Substitutions in a minibinder against an AlpA family phage regulatory protein

The starting design is a 92-residue minibinder that lays its second and third helices against an AlpA family phage regulatory protein from Nitrobacteraceae. All structures and binding effects here are computed, not measured.

Target sequence, possibly a single domain: MSVANPEFLLPTEVEKITRLRDPTRQRMEKRGLFPRRIRISPHRFGWRCTEINAWVADPEGWAKRPGGR

Starting design: SNNGGGPPTPADKKILAKMRKAAKKLLKQVKKAKKRNKAQGQYEDATNYIAYALRTLRAIRKELKKKNPSIDALEDLIELATIFEEAAVAAQ

The two are predicted to dock like this:
Amino acid sequence: MSVANPEFLLPTEVEKITRLRDPTRQRMEKRGLFPRRIRISPHRFGWRCTEINAWVADPEGWAKRPGGR
Amino acid sequence: SNNGGGPPTPADKKILAKMRKAAKKLLKQVKKAKKRNKAQGQYEDATNYIAYALRTLRAIRKELKKKNPSIDALEDLIELATIFEEAAVAAQ
């Protein structure tokens, strides 16, 4: 049974895709080096799937995105 | 620091030299972590963090070779590589 939301990824899905544990992702996010988490419901955070895929493809280039350069 | 992408000032050159030394030290630390991880049976998380760290260190080397390296980009890249190296050590 699929529980994936193609627009948004849950923390466990992001961990599986990136192979990064949450403390590491939080540290990078605080410095603008990882996609920002988004509240997707009153009790849940997620990430845009497109942003996670872009980060995985080019982590070192993430800081050069529009608005961050 | 001079982050406008213009030619390095004398102060910028000193900062870049320190960054080059920091990157070399970090590469040695990542290689040490890689060797230790292999000796311990290659933990999956540590292996992945080491791969990210090495990829980031190659990007640092590429930036340092530019005619006008960006100090801000190098600060971000060094921070990223440091985070990956420390995570790799913690995963062992």

Binder helix 2 runs from the target's Arg19 and Arg21 loop across to its Pro59 and Glu60. Helix 3 sets hydrophobic side chains against the target's Met28, Leu33 and Trp55, and acidic ones against its Arg27 and Arg31. Each mutant is made from, and compared with, the incumbent, the best design so far.

The way I see it, the first mutant, E86A, is a predicted loss for binding. Glu86, on helix 3, forms a salt bridge with the target's Arg27. Alanine makes no steady contact, and the missing charge pair probably explains the decline.

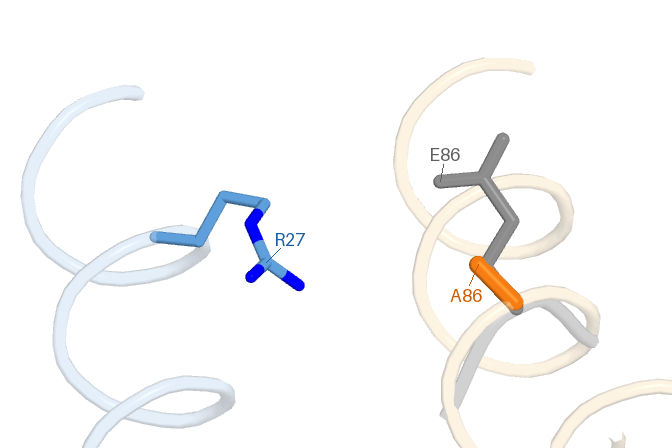
E86A beside the target's Arg27, with the old side chain gray, the new one orange and target residues blue. These views use one predicted model apiece and draw its polar contacts as dashes; the text follows the consensus of the predictions, so the two can differ.

Checked in silico, I83V looks like a downgrade. Ile83, on helix 3, rests against the target's Arg27 and Met28. The shorter valine keeps Met28 but trades Arg27 for Thr24, and may fill the site less well.

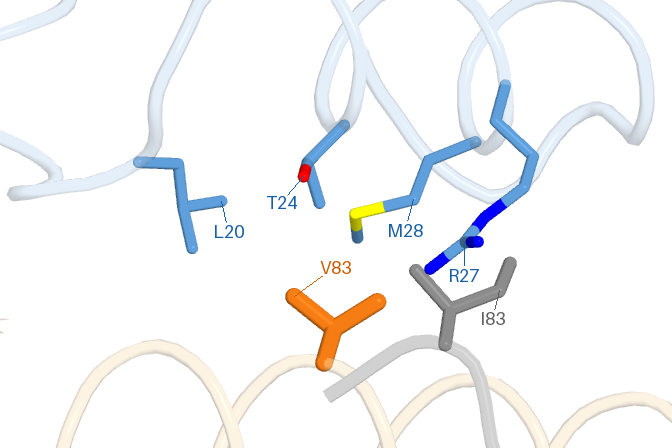
I83V with the target's Leu20, Thr24, Arg27 and Met28.

I83Q is predicted to weaken binding greatly. The mutant has no reliable docked position, so its contacts cannot be read. A polar amide plausibly suits the target's Met28 much less than isoleucine does.

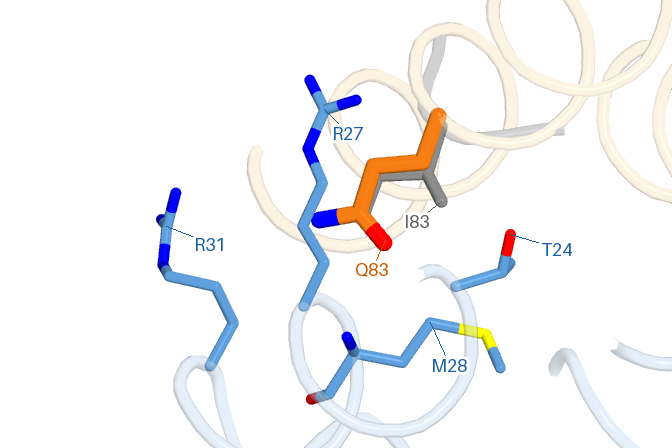
I83Q laid onto the earlier design's pose, with the target's Thr24, Arg27, Met28 and Arg31.

In the D45N mutant, modelled binding is weaker than in the incumbent. Asp45, on helix 2, pairs with the target's Arg21, which asparagine only grazes. The two side chains are similar in shape, so charge seems to be what counts.

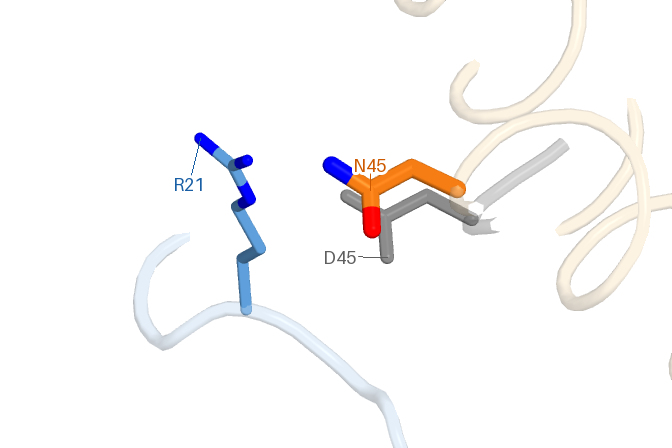
D45N beside the target's Arg21.

The model suggests that F84H leaves affinity far lower. Phe84, on helix 3, lies against the target's Met28 and Trp55, and with histidine no dependable pose emerges. This patch apparently needs a hydrophobic ring rather than a polar one.

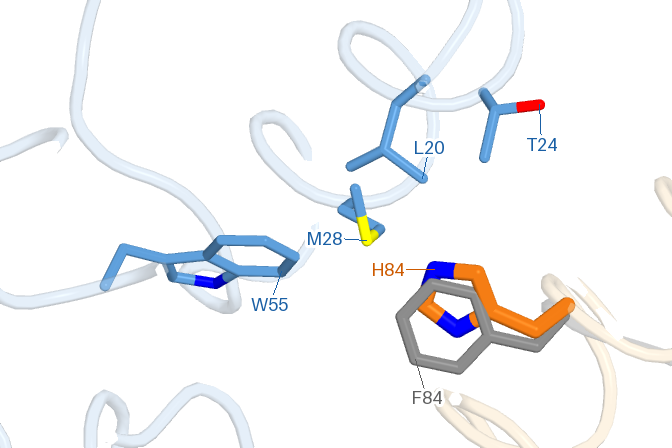
F84H laid onto the earlier design's pose, with the target's Leu20, Thr24, Met28 and Trp55.

As I read the prediction, D76E is a large gain for binding. Asp76, on helix 3, touches the target's Leu33 and Ala63, while glutamate keeps only Ala63. Next door, binder Leu77 picks up the target's Lys64. These contacts hardly explain so large a gain, though glutamate's greater preference for helices may contribute. This mutant becomes the incumbent.

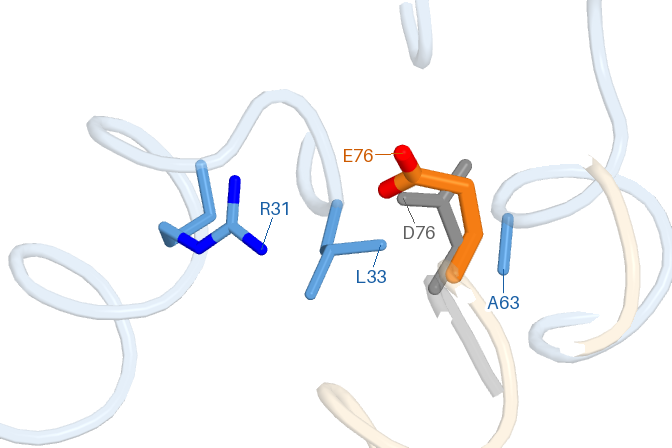
D76E with the target's Arg31, Leu33 and Ala63.

In silico, E76A with A87D looks like an upgrade. Ala76 keeps the target's Ala63 and adds Arg69. Further along helix 3, Ala87 only brushes the target's Thr24, whereas aspartate hydrogen-bonds to it and forms a salt bridge with Arg27. Those polar contacts are an attractive explanation, but neither substitution is tested alone. Both are carried forward in the new incumbent.

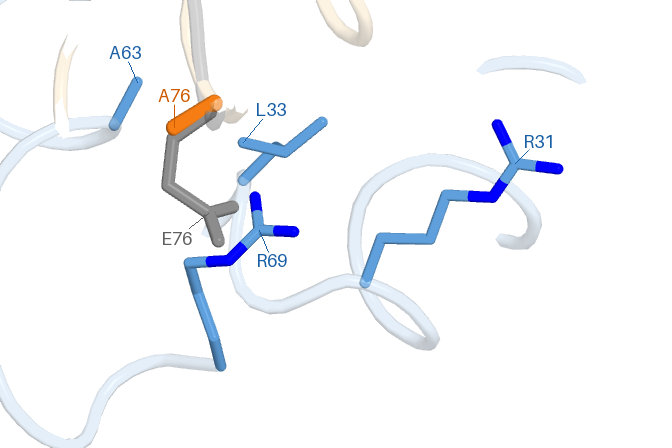
E76A with the target's Arg31, Leu33, Ala63 and Arg69.

Y49D with R55W sharply weakens predicted binding. On helix 2, Tyr49 covers the target's Leu20 and Thr24 and hydrogen-bonds to Thr24 and the Arg21 backbone. Aspartate exchanges all this for a salt bridge to Arg21. Tryptophan retains Arg55's packing on the target's Pro59 and Glu60 but loses the salt bridge to Glu60. Either the new charge or the bulky ring could be responsible.

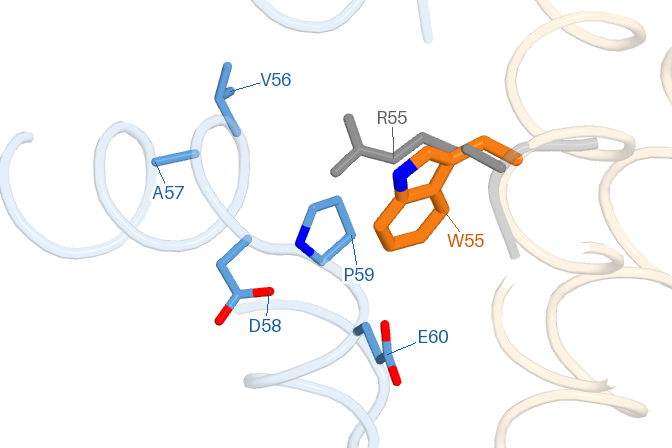
R55W with the target's Val56, Ala57, Asp58, Pro59 and Glu60.

With Y49N and R58S, computed binding is about as strong as in the incumbent, which stays. Asn49 scarcely reaches the target's Leu20 and Thr24, and binder position 58 makes no steady contact either way. Tyrosine's contacts seem dispensable, perhaps offset by gains elsewhere, such as binder Tyr52 meeting the target's Pro59.

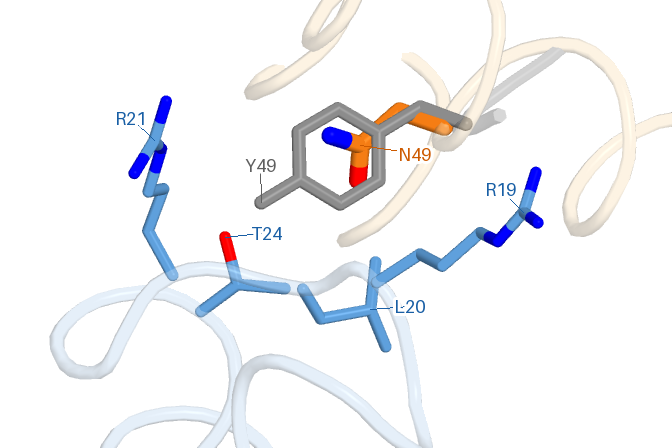
Y49N with the target's Arg19, Leu20, Arg21 and Thr24.

The model puts affinity far lower with A76V. Valine touches the target's Ala63 and Arg69 just as alanine does, but binder Arg55 and Ala59 lose packing on the target's Glu60, and binder Ala73 leaves its Lys64. Size alone is an unlikely cause, since glutamate does well here. Valine's branching near the backbone may disturb how the helix sits.

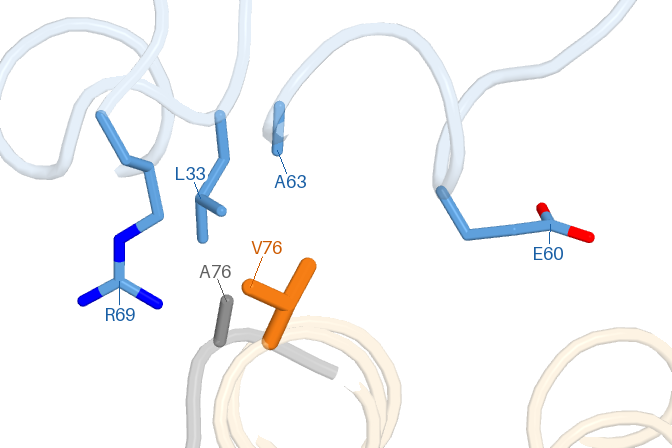
A76V with the target's Leu33, Glu60, Ala63 and Arg69.

To my eye, E79Q with E86N is a predicted non-event. Glu79, on helix 3, now pairs with the target's Arg69, and glutamine instead leans on Arg31. Asn86 gives up the salt bridge to the target's Arg27. Unlike in the first mutant, binder Asp87 is there to pair with that arginine, which may make Glu86 expendable.

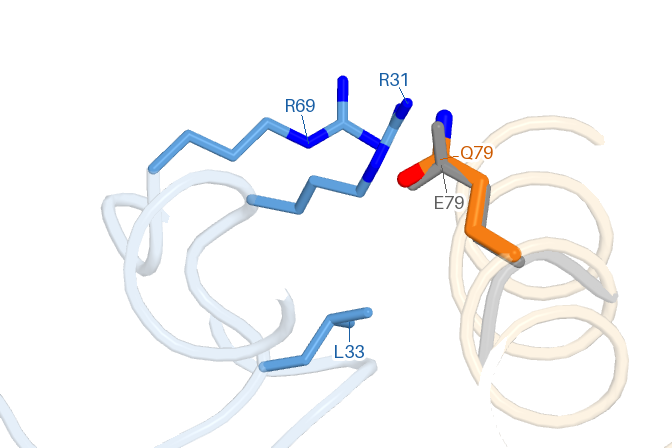
E79Q with the target's Arg31, Leu33 and Arg69.

Checked computationally, E79Q with D87N looks like a severe downgrade. Gln79 behaves as before. Asn87 keeps the hydrogen bond to the target's Thr24 but loses the salt bridge to Arg27. Since E79Q is tolerated in the previous mutant, the charge on Asp87 is the likely requirement.

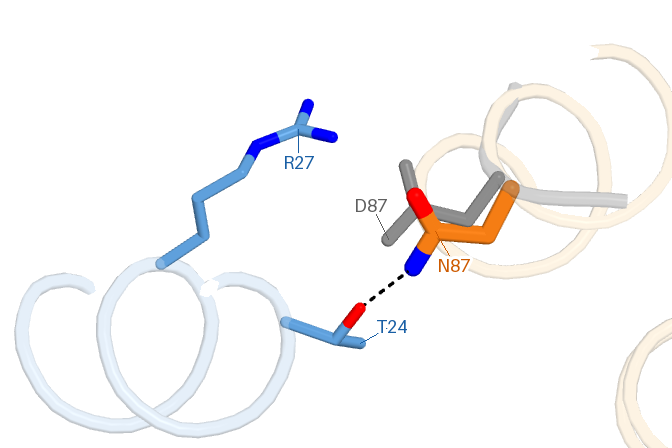
D87N with the target's Thr24 and Arg27.

R55M with L80E is expected to weaken binding substantially. Methionine preserves Arg55's packing on the target's Pro59 and Glu60, without the salt bridge. On helix 3, Leu80 touches the target's Leu33, whereas glutamate lies against Met28. Putting a charge in such hydrophobic surroundings is probably costly, though the two effects are not separated.

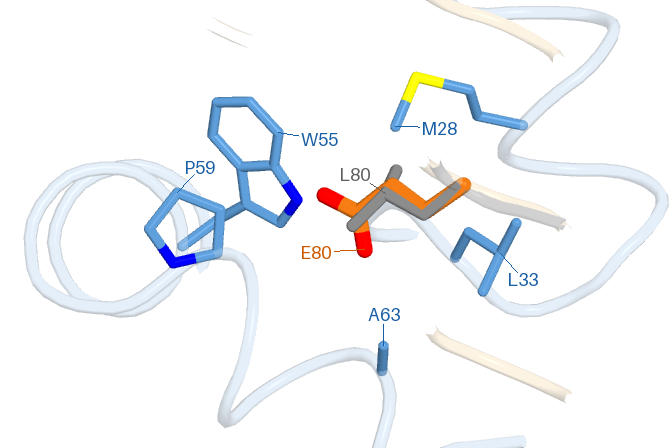
L80E with the target's Met28, Leu33, Trp55, Pro59 and Ala63.

In the mutant carrying Y49N and R55H, predicted binding roughly matches the incumbent's. Asn49 again makes only glancing contact. His55 replaces the salt bridge to the target's Glu60 with a hydrogen bond, and binder Thr56 now bonds to Glu60 too, possibly compensating.

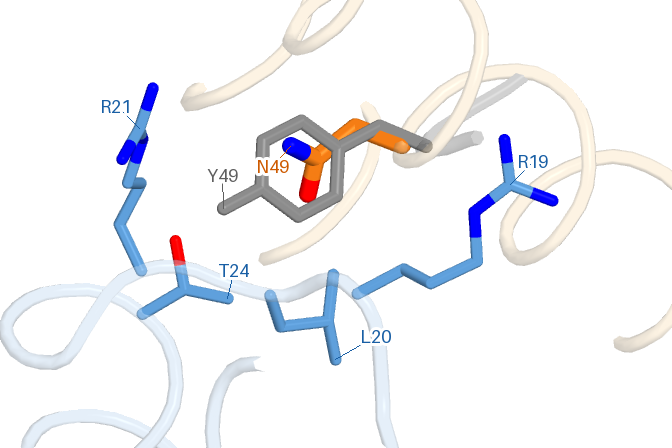
Y49N with the target's Arg19, Leu20, Arg21 and Thr24.

The model suggests that R55N leaves affinity about where it was. Asparagine hardly touches the target's Glu60, so Arg55's salt bridge and packing appear optional. Losing that bridge is therefore unlikely to explain, on its own, the declines in the R55W and R55M pairs.

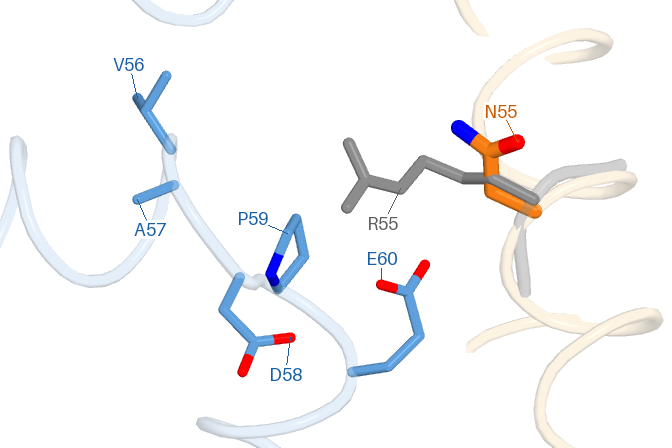
R55N with the target's Val56, Ala57, Asp58, Pro59 and Glu60.

I read Y52R with T56S, both on helix 2, as a predicted loss. Like tyrosine, Arg52 hydrogen-bonds to the backbone of the target's Thr18 and lies against its Leu20 and Trp55. Ser56 gains a hydrogen bond to the target's Glu60, which threonine only skims. The contacts do not explain the loss, although a charged group may suit that hydrophobic patch less than an aromatic ring.

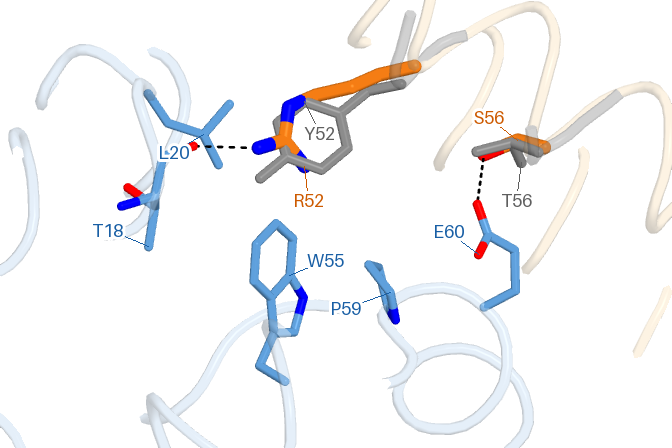
Y52R and T56S with the target's Thr18, Leu20, Trp55, Pro59 and Glu60.

In silico, E44M with N48V looks like a wash. Methionine forfeits Glu44's salt bridge to the target's Arg19, while valine rests on that arginine as Asn48 does. This end of helix 2 seems tolerant of nonpolar replacements.

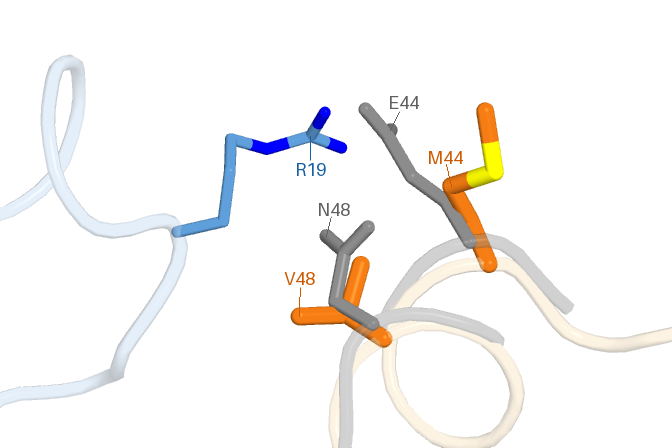
E44M and N48V beside the target's Arg19.

E79D with L80I weakens computed binding. Aspartate moves the salt bridge from the target's Arg69 to Arg31. Isoleucine keeps the target's Leu33 and adds Met28, while binder Leu77 loses the target's Lys64. The contacts give no clear cause, but both new residues favor helices less than those they replace.

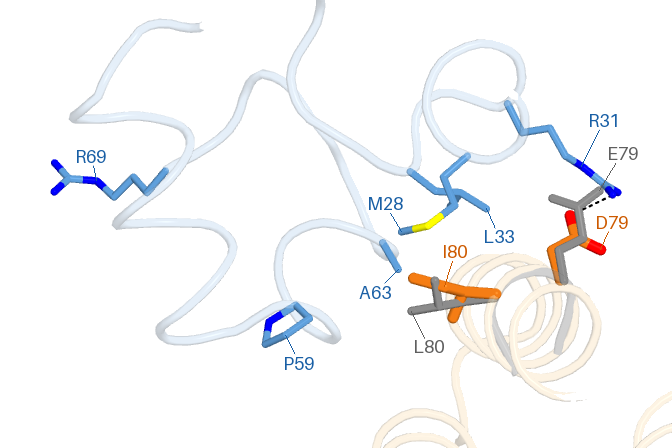
E79D and L80I with the target's Met28, Arg31, Leu33, Pro59, Ala63 and Arg69.

The best design is thus the mutant made by E76A and A87D, which differs from the start by D76A and A87D. It has a confidently modelled interface and is predicted to bind far better than the starting design.

Final design: SNNGGGPPTPADKKILAKMRKAAKKLLKQVKKAKKRNKAQGQYEDATNYIAYALRTLRAIRKELKKKNPSIDALEALIELATIFEEDAVAAQ

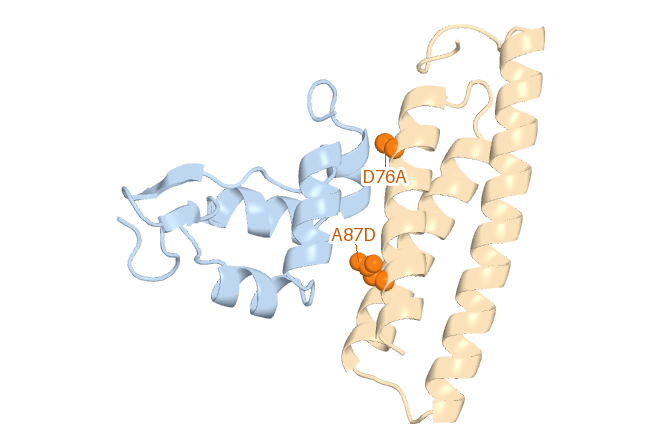
The final complex, with the target pale blue, the binder pale orange and side chains that differ from the start as orange spheres.

For this target, the predictions favor a hydrophobic center flanked by acids. Binder Ile83 and Phe84 cover the target's Met28, with Phe84 also reaching Trp55. Leu80 and Tyr52 are probably worth keeping too, though they are changed only in pairs. Asp45 supplies negative charge for the target's Arg21, and Asp87 does so for Arg27 while bonding to Thr24. Glu86 helps at least when Asp87 is absent. Position 76 does well with helix-friendly glutamate or, alongside Asp87, alanine.

Binder positions 44, 48, 49, 55, 58 and 79 accept some replacements, so a visible contact is not necessarily an important one. The predictions argue against polar side chains at 83 and 84, valine at 76 or 83, and neutralizing Asp45 or Asp87. Less certainly, they disfavor charge at 52 or 80 and the combination of Asp49 with Trp55 in the binder.